# Substitutions in a minibinder against a ferritin Dps family protein

The target is a ferritin Dps family protein from Bacteroidales.

Target sequence: MAKESVKILQGKLDVESLISQLNAALAEEWLAYYQYWIGALVVEGAMRPNVQSEFEEHANEERKHAEMIAKRIIELEGVPVLDPQKWSELARCKYDTPQDFDSVCLLNDNVASERCAILRYQEIADFTNGKDFTTCDMAKKILAEEEEHEQDLQDYLTDIARMKKSILGK

Starting binder sequence: SSELEAEAERLLDELMYILVQIQNVEKEMKENGSSPVKEERLRILQAQYERLLKELRKVRAEIEQ

Folding the sequences together gives this model.
Amino acid sequence: MAKESVKILQGKLDVESLISQLNAALAEEWLAYYQYWIGALVVEGAMRPNVQSEFEEHANEERKHAEMIAKRIIELEGVPVLDPQKWSELARCKYDTPQDFDSVCLLNDNVASERCAILRYQEIADFTNGKDFTTCDMAKKILAEEEEHEQDLQDYLTDIARMKKSILGK
Amino acid sequence: SSELEAEAERLLDELMYILVQIQNVEKEMKENGSSPVKEERLRILQAQYERLLKELRKVRAEIEQ
């Protein structure tokens, strides 16, 4: 027999659709985690130590997001995706294999990934707003952090461009 | 030409590293106060910056020929 919390939600929204969206987000978080983690190890070029540290911090946050989402799926009586081989099938936000280890290239790759993540969590917040307050609050918290990630990456890109212009203009 | 362009890129990357180090020393001095050691570090970094900037300008001039 379903928990009282799940019974209430079944009257308000499609819980199976929500679990499907959360599993897609979970897969996307693990792909983003690895993209940041391996990016931190291979990054070269401008501001390498700082960009490496930022990527490490972002990777740790994506792992925490993955944990939050997986726990919520379990609370909803769903099964979080168990097989890593299913991640690419579930994910809309695709993994970007590093092709160029230059910091500007990796920063731009991660900006694109963060923009996709922002859209994902906006959609989950919209789906749950006024209905599943717990998931909506989680989605809004993660959304705020992904927006901060985008800002952080853009700030590095801006700083690198300004330094390059200053050096070349002199 | 492609060798010169690669050299210019390496010099530019190194100059950006030095600028970050300069900014970090300046931040430390602002937040934690100056000292003779910090001032000497800053002078060394600035000298490196000027030397490499001159080298970059020479390489870029050769590219533009």
């Amino acid at each position: 027999m379903a928990k009282e919390s799940v019974k209430i939600l079944q009257g308000k929204l499609d819980v199976e659709s929500l679990i499907s969206q959360l599993n897609a987000a979970l897969a996307e978080e693990w792909l983003a985690y690895y993209q940041y983690w391996i990016g931190a190890l291979v990054v070269e070029g401008a501001m390498r130590p700082n960009v490496q540290s930022e990527f490490e911090e972002h990777a740790n946050e994506e792992r925490k997001h993955a944990e939050m989402i997986a726990k919520r799926i379990i609370e909803l009586e769903g099964v979080p995706v168990l097989d890593p081989q299913k991640w690419s099938e579930l994910a809309r936000c695709k993994y970007d294999t590093p092709q160029d280890f230059d910091s500007v290239c990796l920063l731009n790759d991660n900006v694109a990934s963060e923009r996709c993540a922002i859209l994902r969590y906006q959609e989950i917040a919209d789906f749950t707003n006024g209905k599943d307050f717990t998931t909506c609050d989680m989605a809004k918290k993660i959304l705020a952090e992904e927006e901060e990630h985008e800002q952080d990456l853009q700030d590095y890109l801006t700083d690198i461009a300004r330094m390059k212009k200053s050096i070349l203009g002199k | 030409s492609s060798e010169l362009e690669a050299e210019a890129e390496r010099l530019l990357d190194e100059l950006m590293y030095i600028l970050v180090q300069i900014q970090n020393v300046e931040k430390e001095m602002k937040e934690n106060g100056s000292s003779p050691v910090k001032e000497e570090r800053l002078r060394i970094l600035q000298a490196q910056y000027e030397r490499l900037l001159k080298e970059l300008r020479k390489v870029r001039a050769e590219i533009e020929q």

All structures and effects on binding described here are computed with a model rather than measured.

## L12W/L19M

What happens when L12W/L19M replaces two leucines in the binder's first helix?

Result: Predicted binding is reduced, and the starting design remains the running best. Tryptophan adds bulk and methionine adds flexibility, but neither design can be placed reliably on the target, so contacts cannot explain the difference.

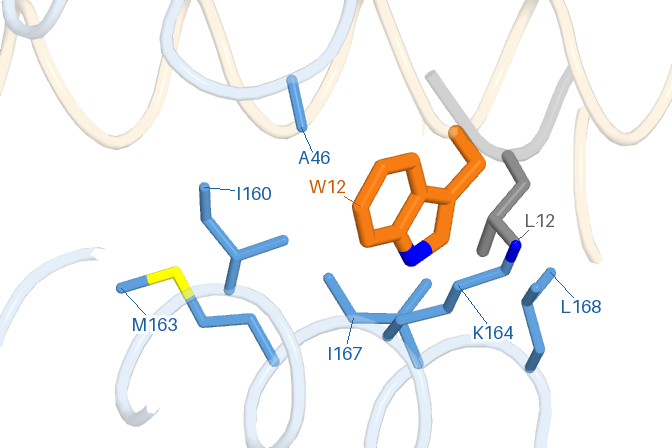
L12W near target Met163, Lys164, Ile167 and Leu168, with the old side chain in gray, the new one in orange and target residues in blue. Each close-up shows one of several predicted models, with close polar atoms joined by dashes; the discussion ignores those that don't recur across predictions.

## M16V/N24E/R60E

How does M16V/N24E/R60E fare, with substitutions in both helices?

Result: The modelled interface improves, and this candidate becomes the running best. The binder now takes a defined position. In its first helix, Val16 nestles against target Ala46, Met163 and Lys164, and Glu24 hydrogen-bonds to target Asn50. In the second, Glu60 grazes target Leu168. Compact valine plausibly suits its largely nonpolar surroundings, though the gain cannot be assigned to any one substitution.

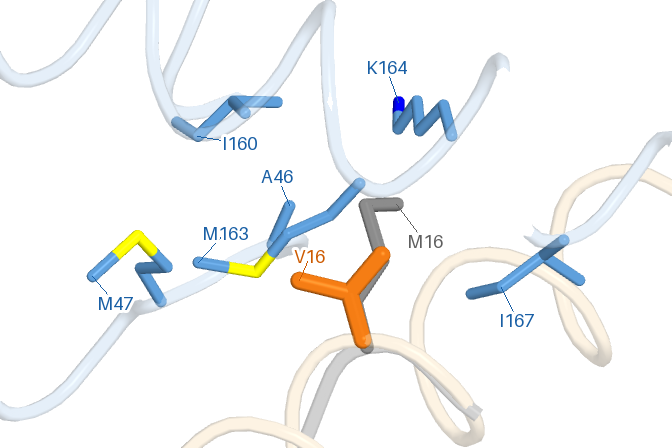
M16V among target Ala46, Met47, Met163 and Lys164.

## E9L/D13E/E24D

E9L/D13E/E24D removes one acidic side chain from the first helix, lengthens another and shortens a third. What follows?

Result: Computed binding goes down sharply, and the candidate is dropped. In the running best, binder Glu9 and Asp13 form salt bridges with target Lys164, while Glu24 reaches target Asn50. The candidate has no dependable placement. Disturbing these polar links together may be the cause, but their separate roles are unresolved.

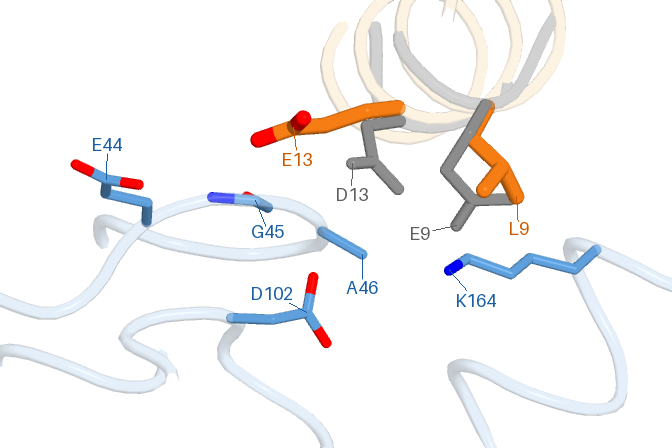
D13E and E9L overlaid on the earlier design's pose, near target Gly45, Asp102 and Lys164.

## Y17T

What does Y17T do by exchanging an aromatic ring in the first helix for a small polar side chain?

Result: The candidate is predicted to bind far more tightly and becomes the running best. Binder Tyr17 rests against target Pro49. Thr17 keeps that contact, also lies against target Met47, and hydrogen-bonds to its backbone. Threonine carries its hydroxyl close to the helix, which probably lets it pair with this target loop at a distance that also allows close packing.

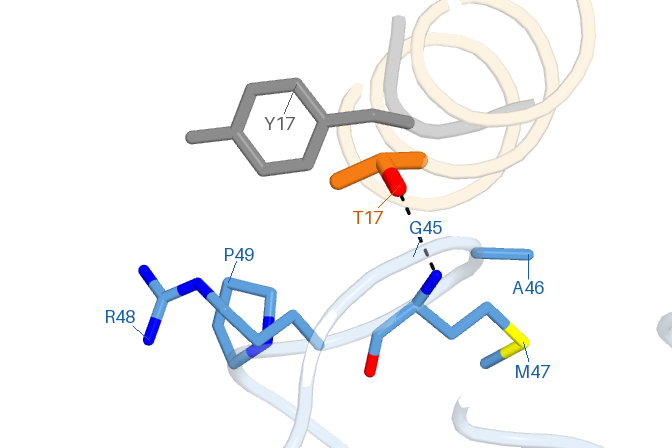
Y17T beside target Ala46, Met47, Arg48 and Pro49.

## D13V

How does the design respond when D13V makes a first-helix position nonpolar?

Result: The substitution is predicted to be very harmful and is not kept. Binder Asp13 sits against target Gly45 and Ala46 and forms a salt bridge with target Lys164, although it also lies near the target's negatively charged Asp102. With valine, the binder has no reliable position. The salt bridge appears to be worth more than any relief from charge repulsion, and a branched side chain may also fit poorly against the loop.

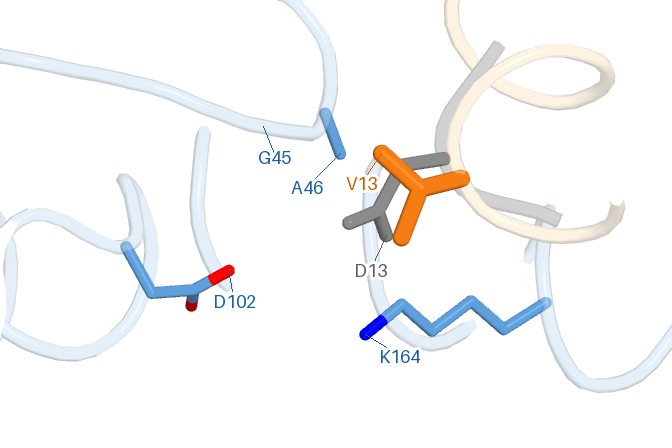
D13V with target Gly45, Ala46, Asp102 and Lys164.

## L12K

What is the effect of L12K, which puts a positive charge in the first helix?

Result: Predicted binding is greatly reduced, so leucine stays. Binder Leu12 fits against Lys164, Ile167 and Leu168 on a target helix, whereas the lysine candidate cannot be docked with confidence. A charged group is probably costly to bury on this greasy patch, and target Lys164 may repel it as well.

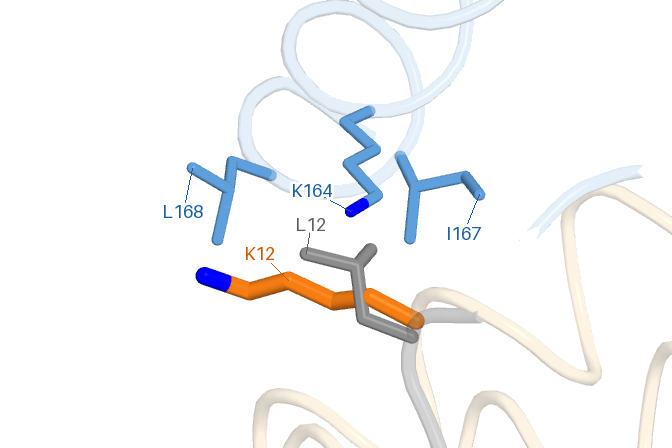
L12K facing target Lys164, Ile167 and Leu168.

## L53V/E60L

What comes of L53V/E60L, both in the second helix?

Result: The modelled interface deteriorates, and the running best stands. Binder Leu53 brushes target Ile167, while the shorter Val53 makes no lasting contact. Leu60 only skims target Leu168, as Glu60 does. Elsewhere, binder Arg57 loses its hydrogen bond to the backbone of target Ile167. That loss, with no new packing at either substituted position, may account for the decline.

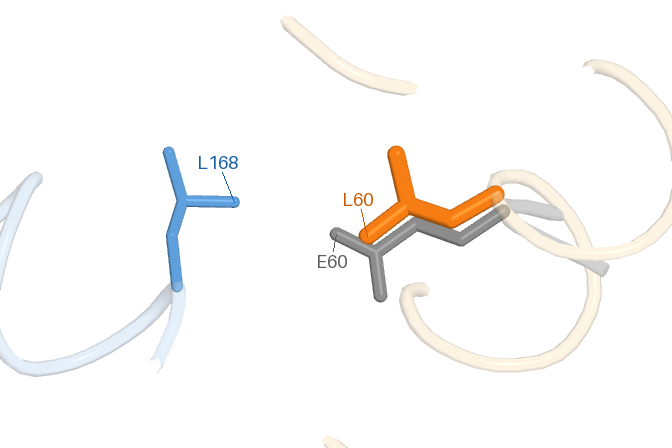
E60L next to target Leu168.

## Q23Y/E24D/E60D

Q23Y/E24D/E60D adds a ring to the first helix and shortens an acidic side chain in each helix. How does it compare?

Result: This candidate is predicted to bind more weakly and is set aside. Binder Tyr23 lacks Gln23's faint contact with target Met163, and Asp24 lacks Glu24's hydrogen bond to target Asn50. Asp60 still grazes target Leu168. Binder Leu19 gains contact with target Ile167, but Arg57 no longer bonds to that residue's backbone. The lost hydrogen bonds seem to outweigh the added packing.

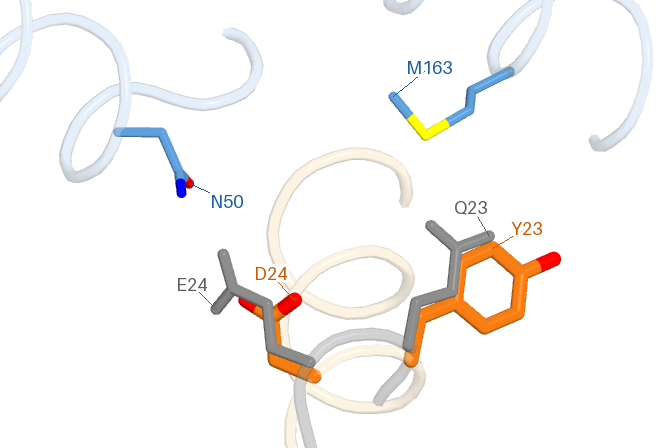
E24D and Q23Y near target Asn50 and Met163.

## L12I

Does L12I, which only moves the branch point of a side chain, make a difference?

Result: Computed binding goes down, and leucine is retained. Binder Ile12 still meets target Lys164 and Leu168 but loses the contact that Leu12 makes with target Ile167. Since the two side chains match in size and are both nonpolar, shape is the likely explanation: leucine branches farther from the backbone and covers more of this patch.

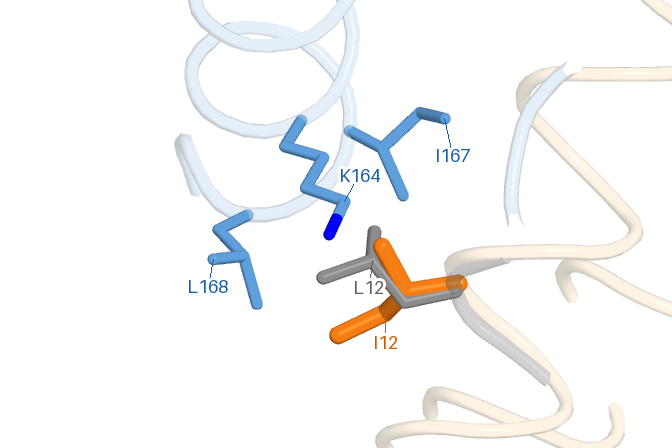
L12I alongside target Lys164, Ile167 and Leu168.

## D13L/L19Y

What happens when D13L/L19Y enlarges two side chains in the first helix?

Result: The pair is predicted to be highly harmful and is discarded. In the running best, binder Asp13 pairs with target Lys164, and Leu19 leans on target Met163. No trustworthy arrangement emerges for the candidate. The outcome resembles that of D13V, so losing the aspartate could be enough, which leaves the effect of tyrosine unknown.

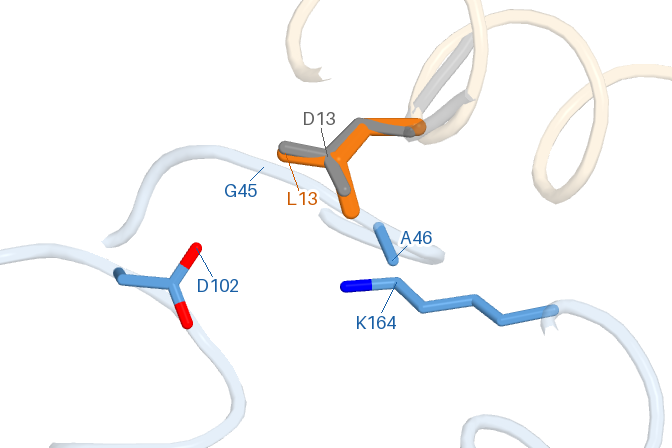
D13L superimposed on the earlier design's pose, with target Gly45, Ala46, Asp102 and Lys164.

## L12E

How does a negative charge fare at binder position 12, through L12E?

Result: The modelled interface deteriorates markedly, and the running best is unchanged. Binder Glu12 keeps contact with target Leu168 but gives up leucine's packing against target Lys164 and Ile167. Despite the opposite charges, no salt bridge to Lys164 appears. Taken with L12K, this suggests that the position needs nonpolar surface and tolerates neither charge.

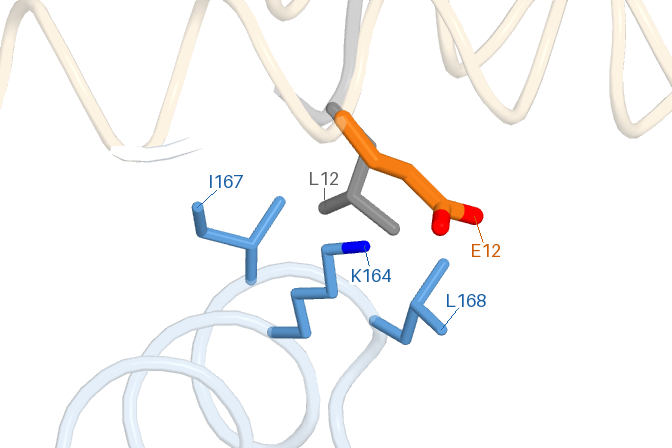
L12E shown with target Lys164, Ile167 and Leu168.

## V20A/E24G/R57E

V20A/E24G/R57E trims two first-helix side chains and reverses a charge in the second helix. What is the outcome?

Result: Predicted binding is reduced, and the set is not carried forward. Binder Val20 touches target Met47 and Met163, while Ala20 here reaches only Met47. Gly24 loses the hydrogen bond to target Asn50, and Glu57 loses the one to the backbone of target Ile167. Any of these losses could contribute.

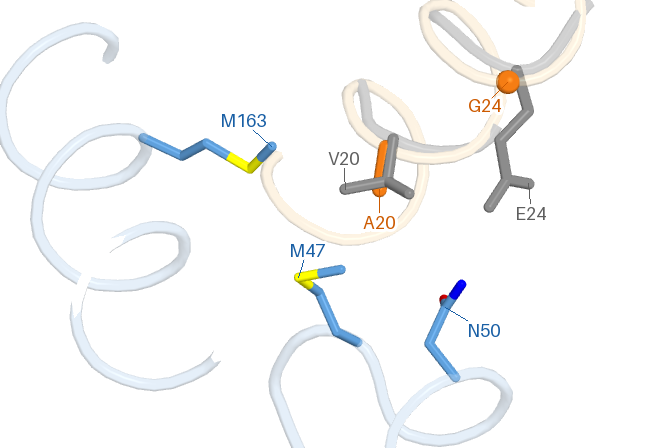
V20A and E24G near target Met47, Asn50 and Met163.

## L19V/L56F

What does L19V/L56F do, shrinking a first-helix leucine and making a second-helix leucine aromatic?

Result: The candidate is predicted to bind more weakly, so both leucines stay. Binder Val19 preserves the contact with target Met163. Phe56 presses against target Ile167 and Leu168, where Leu56 only brushes Ile167. The contacts do not explain the decline, and they show that extra packing need not improve a prediction.

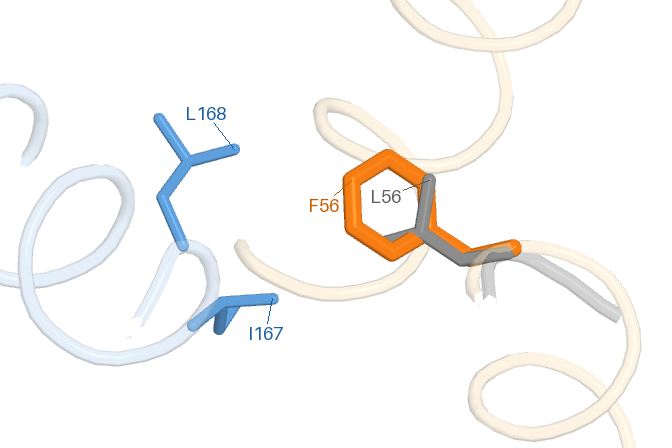
L56F beside target Ile167 and Leu168.

## D13V/V16Y/L53F

How does D13V/V16Y/L53F fare, removing a charge and adding a ring to each helix?

Result: Computed binding falls steeply, and the candidate is rejected. Its position on the target is uncertain. In the running best, binder Asp13 pairs with target Lys164, Val16 tucks against target Ala46, Met163 and Lys164, and Leu53 skims target Ile167. Tyrosine may be too large for valine's space, but D13V alone already causes a large predicted loss.

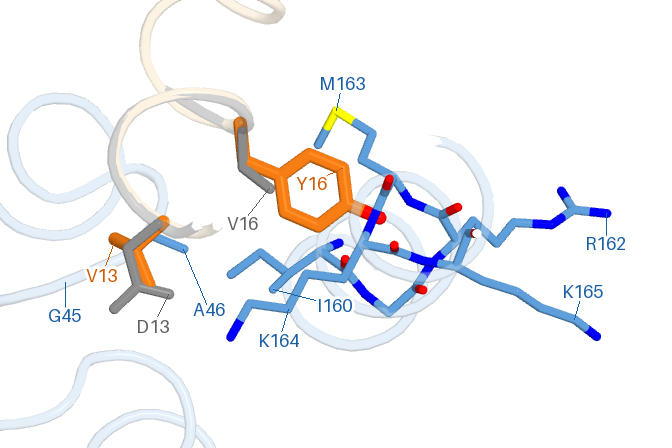
V16Y and D13V laid over the earlier design's pose, among target Gly45, Ala46, Met163 and Lys164.

## L12I/E24D/E60M

What follows when L12I/E24D/E60M combines two conservative first-helix substitutions with a methionine in the second helix?

Result: Predicted binding is much reduced, and none of them is kept. Binder Ile12 again misses target Ile167, Asp24 lets go of target Asn50, and Met60 loses the light touch on target Leu168. Binder Val16 gains contact with target Ile167, but Arg57's hydrogen bond to that residue disappears. The drop exceeds that of L12I alone, which suggests that several losses accumulate.

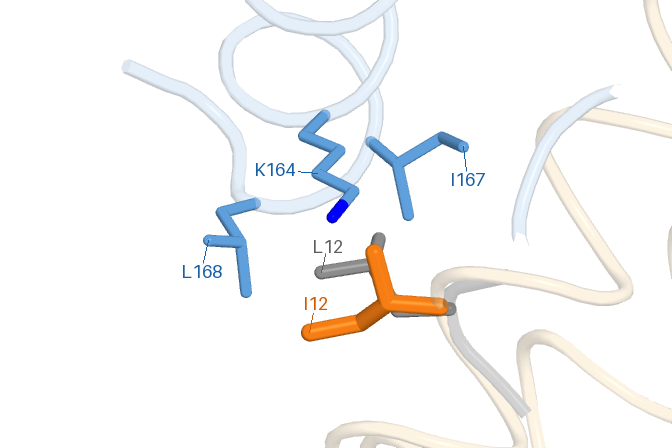
L12I near target Lys164, Ile167 and Leu168.

## D13S/L15M/L19I

D13S/L15M/L19I brings a serine and two different nonpolar side chains into the first helix. How does the design respond?

Result: The modelled interface deteriorates, leaving the running best in place. Binder Ser13 stays against target Gly45 and Ala46 but cannot form the salt bridge to target Lys164. Met15 contacts target Ile167 as Leu15 does, and Ile19 reaches target Ile167 in addition to Met163. The missing salt bridge is the likeliest cause. Serine's small size may explain why this candidate holds its position while those with valine or leucine there do not.

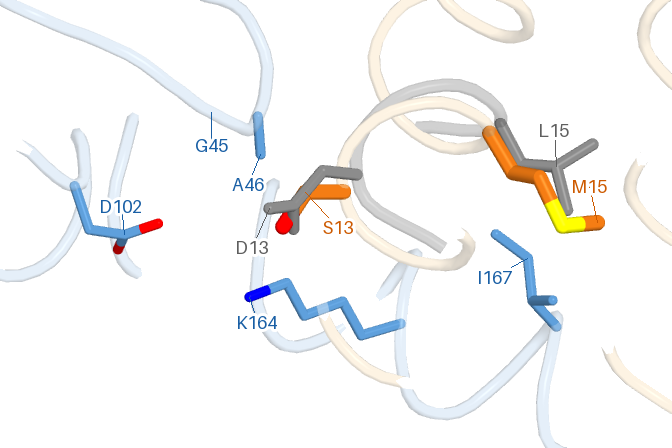
D13S and L15M with target Gly45, Ala46, Asp102, Lys164 and Ile167.

## V16I/Q23M/R57M

What is the effect of V16I/Q23M/R57M, which makes both helices more hydrophobic?

Result: The candidate is predicted to bind far more weakly and is dropped. Binder Ile16 meets target Ala46, Met163 and Lys164 just as valine does, while Met23 loses glutamine's slight contact with target Met163. Met57 merely grazes target Ile167, without arginine's hydrogen bond to the backbone. That missing bond or crowding at position 16 could be responsible, but neither is tested alone.

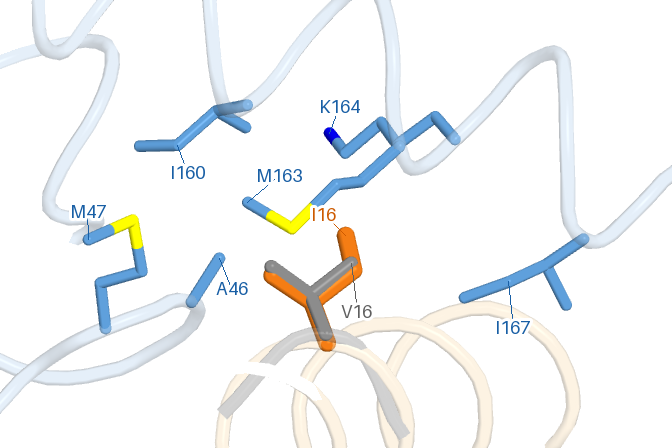
V16I surrounded by target Ala46, Met47, Met163 and Lys164.

## V20A/V37D

What happens when V20A/V37D replaces one valine in each helix?

Result: Computed binding goes up, and this candidate becomes the running best. Binder Ala20 lies against target Met47 and Met163, as Val20 does, and position 37 has no persistent contact before or after. These contacts offer no clear reason for the gain. Alanine may let the helix settle closer, or Asp37 may act indirectly. The outcome does suggest that the loss with V20A/E24G/R57E depends on the accompanying substitutions.

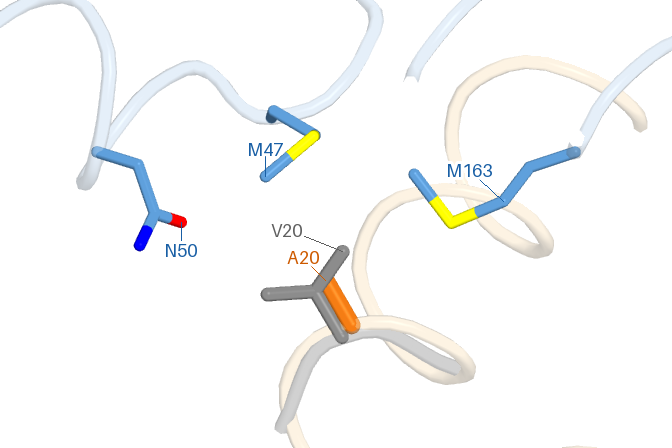
V20A next to target Met47, Asn50 and Met163.

## D13P/L15K

How does D13P/L15K fare, placing proline and lysine in the first helix?

Result: These substitutions are predicted to be severely harmful and are not adopted. In the running best, binder Asp13 pairs with target Lys164, and Leu15 covers target Ile167. The candidate has no convincing placement. Proline removes the charge and tends to distort helices, while lysine puts a charge at a nonpolar contact, so either could be responsible.

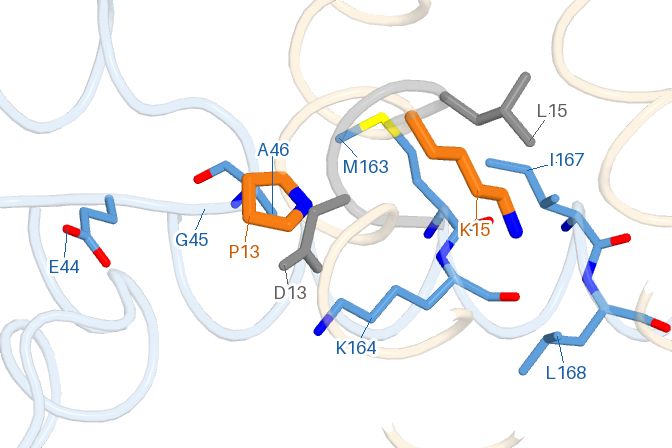
D13P and L15K overlaid on the earlier design's pose, near target Gly45, Ala46, Lys164 and Ile167.

## The overall best design

The overall best design carries M16V/Y17T/V20A/N24E/V37D/R60E. It is predicted to bind far more tightly than the starting design, and its interface is modelled with confidence.

Final binder sequence: SSELEAEAERLLDELVTILAQIQEVEKEMKENGSSPDKEERLRILQAQYERLLKELRKVEAEIEQ

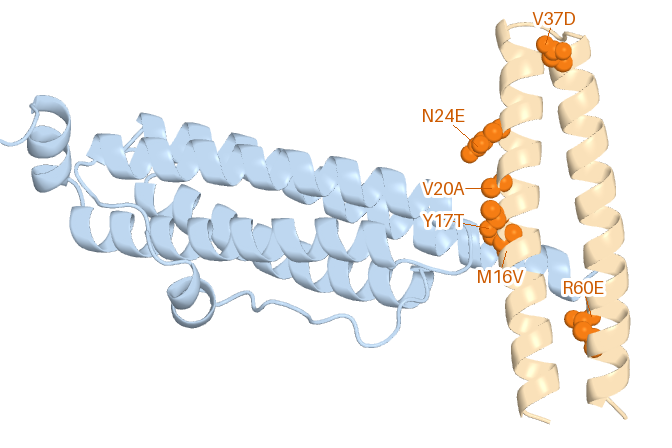
The whole final complex, with the target in pale blue, the binder in pale orange and the side chains that differ from the start as orange spheres.

## What does this target want from a binder?

The predictions favor a helix that spans the target's Gly45 to Pro49 stretch and its helical patch of Met163, Lys164, Ile167 and Leu168. Binder Leu12, Leu15, Val16, Leu19 and Ala20 supply the nonpolar face. The evidence is clearest at position 12, where leucine is preferred to isoleucine and strongly preferred to lysine or glutamate. Compact side chains seem to suit positions 16 and 20, although both arrive with other substitutions.

The predictions also favor well-placed polar groups: an aspartate at binder position 13 to pair with target Lys164, and a threonine at 17 to bond to the backbone of target Met47. Binder Arg57 reaches the backbone of target Ile167 from the second helix, and every candidate seen to lose that bond has weaker predicted binding, though none isolates it. The bond from binder Glu24 to target Asn50 looks less essential, since it is not among the final contacts.

The substitutions to avoid, according to the predictions, are those that replace Asp13, put a charge on the nonpolar face or restore the tyrosine at 17. Added bulk or hydrophobicity is no dependable route to tighter predicted binding, and each side chain's shape and reach appear to matter more.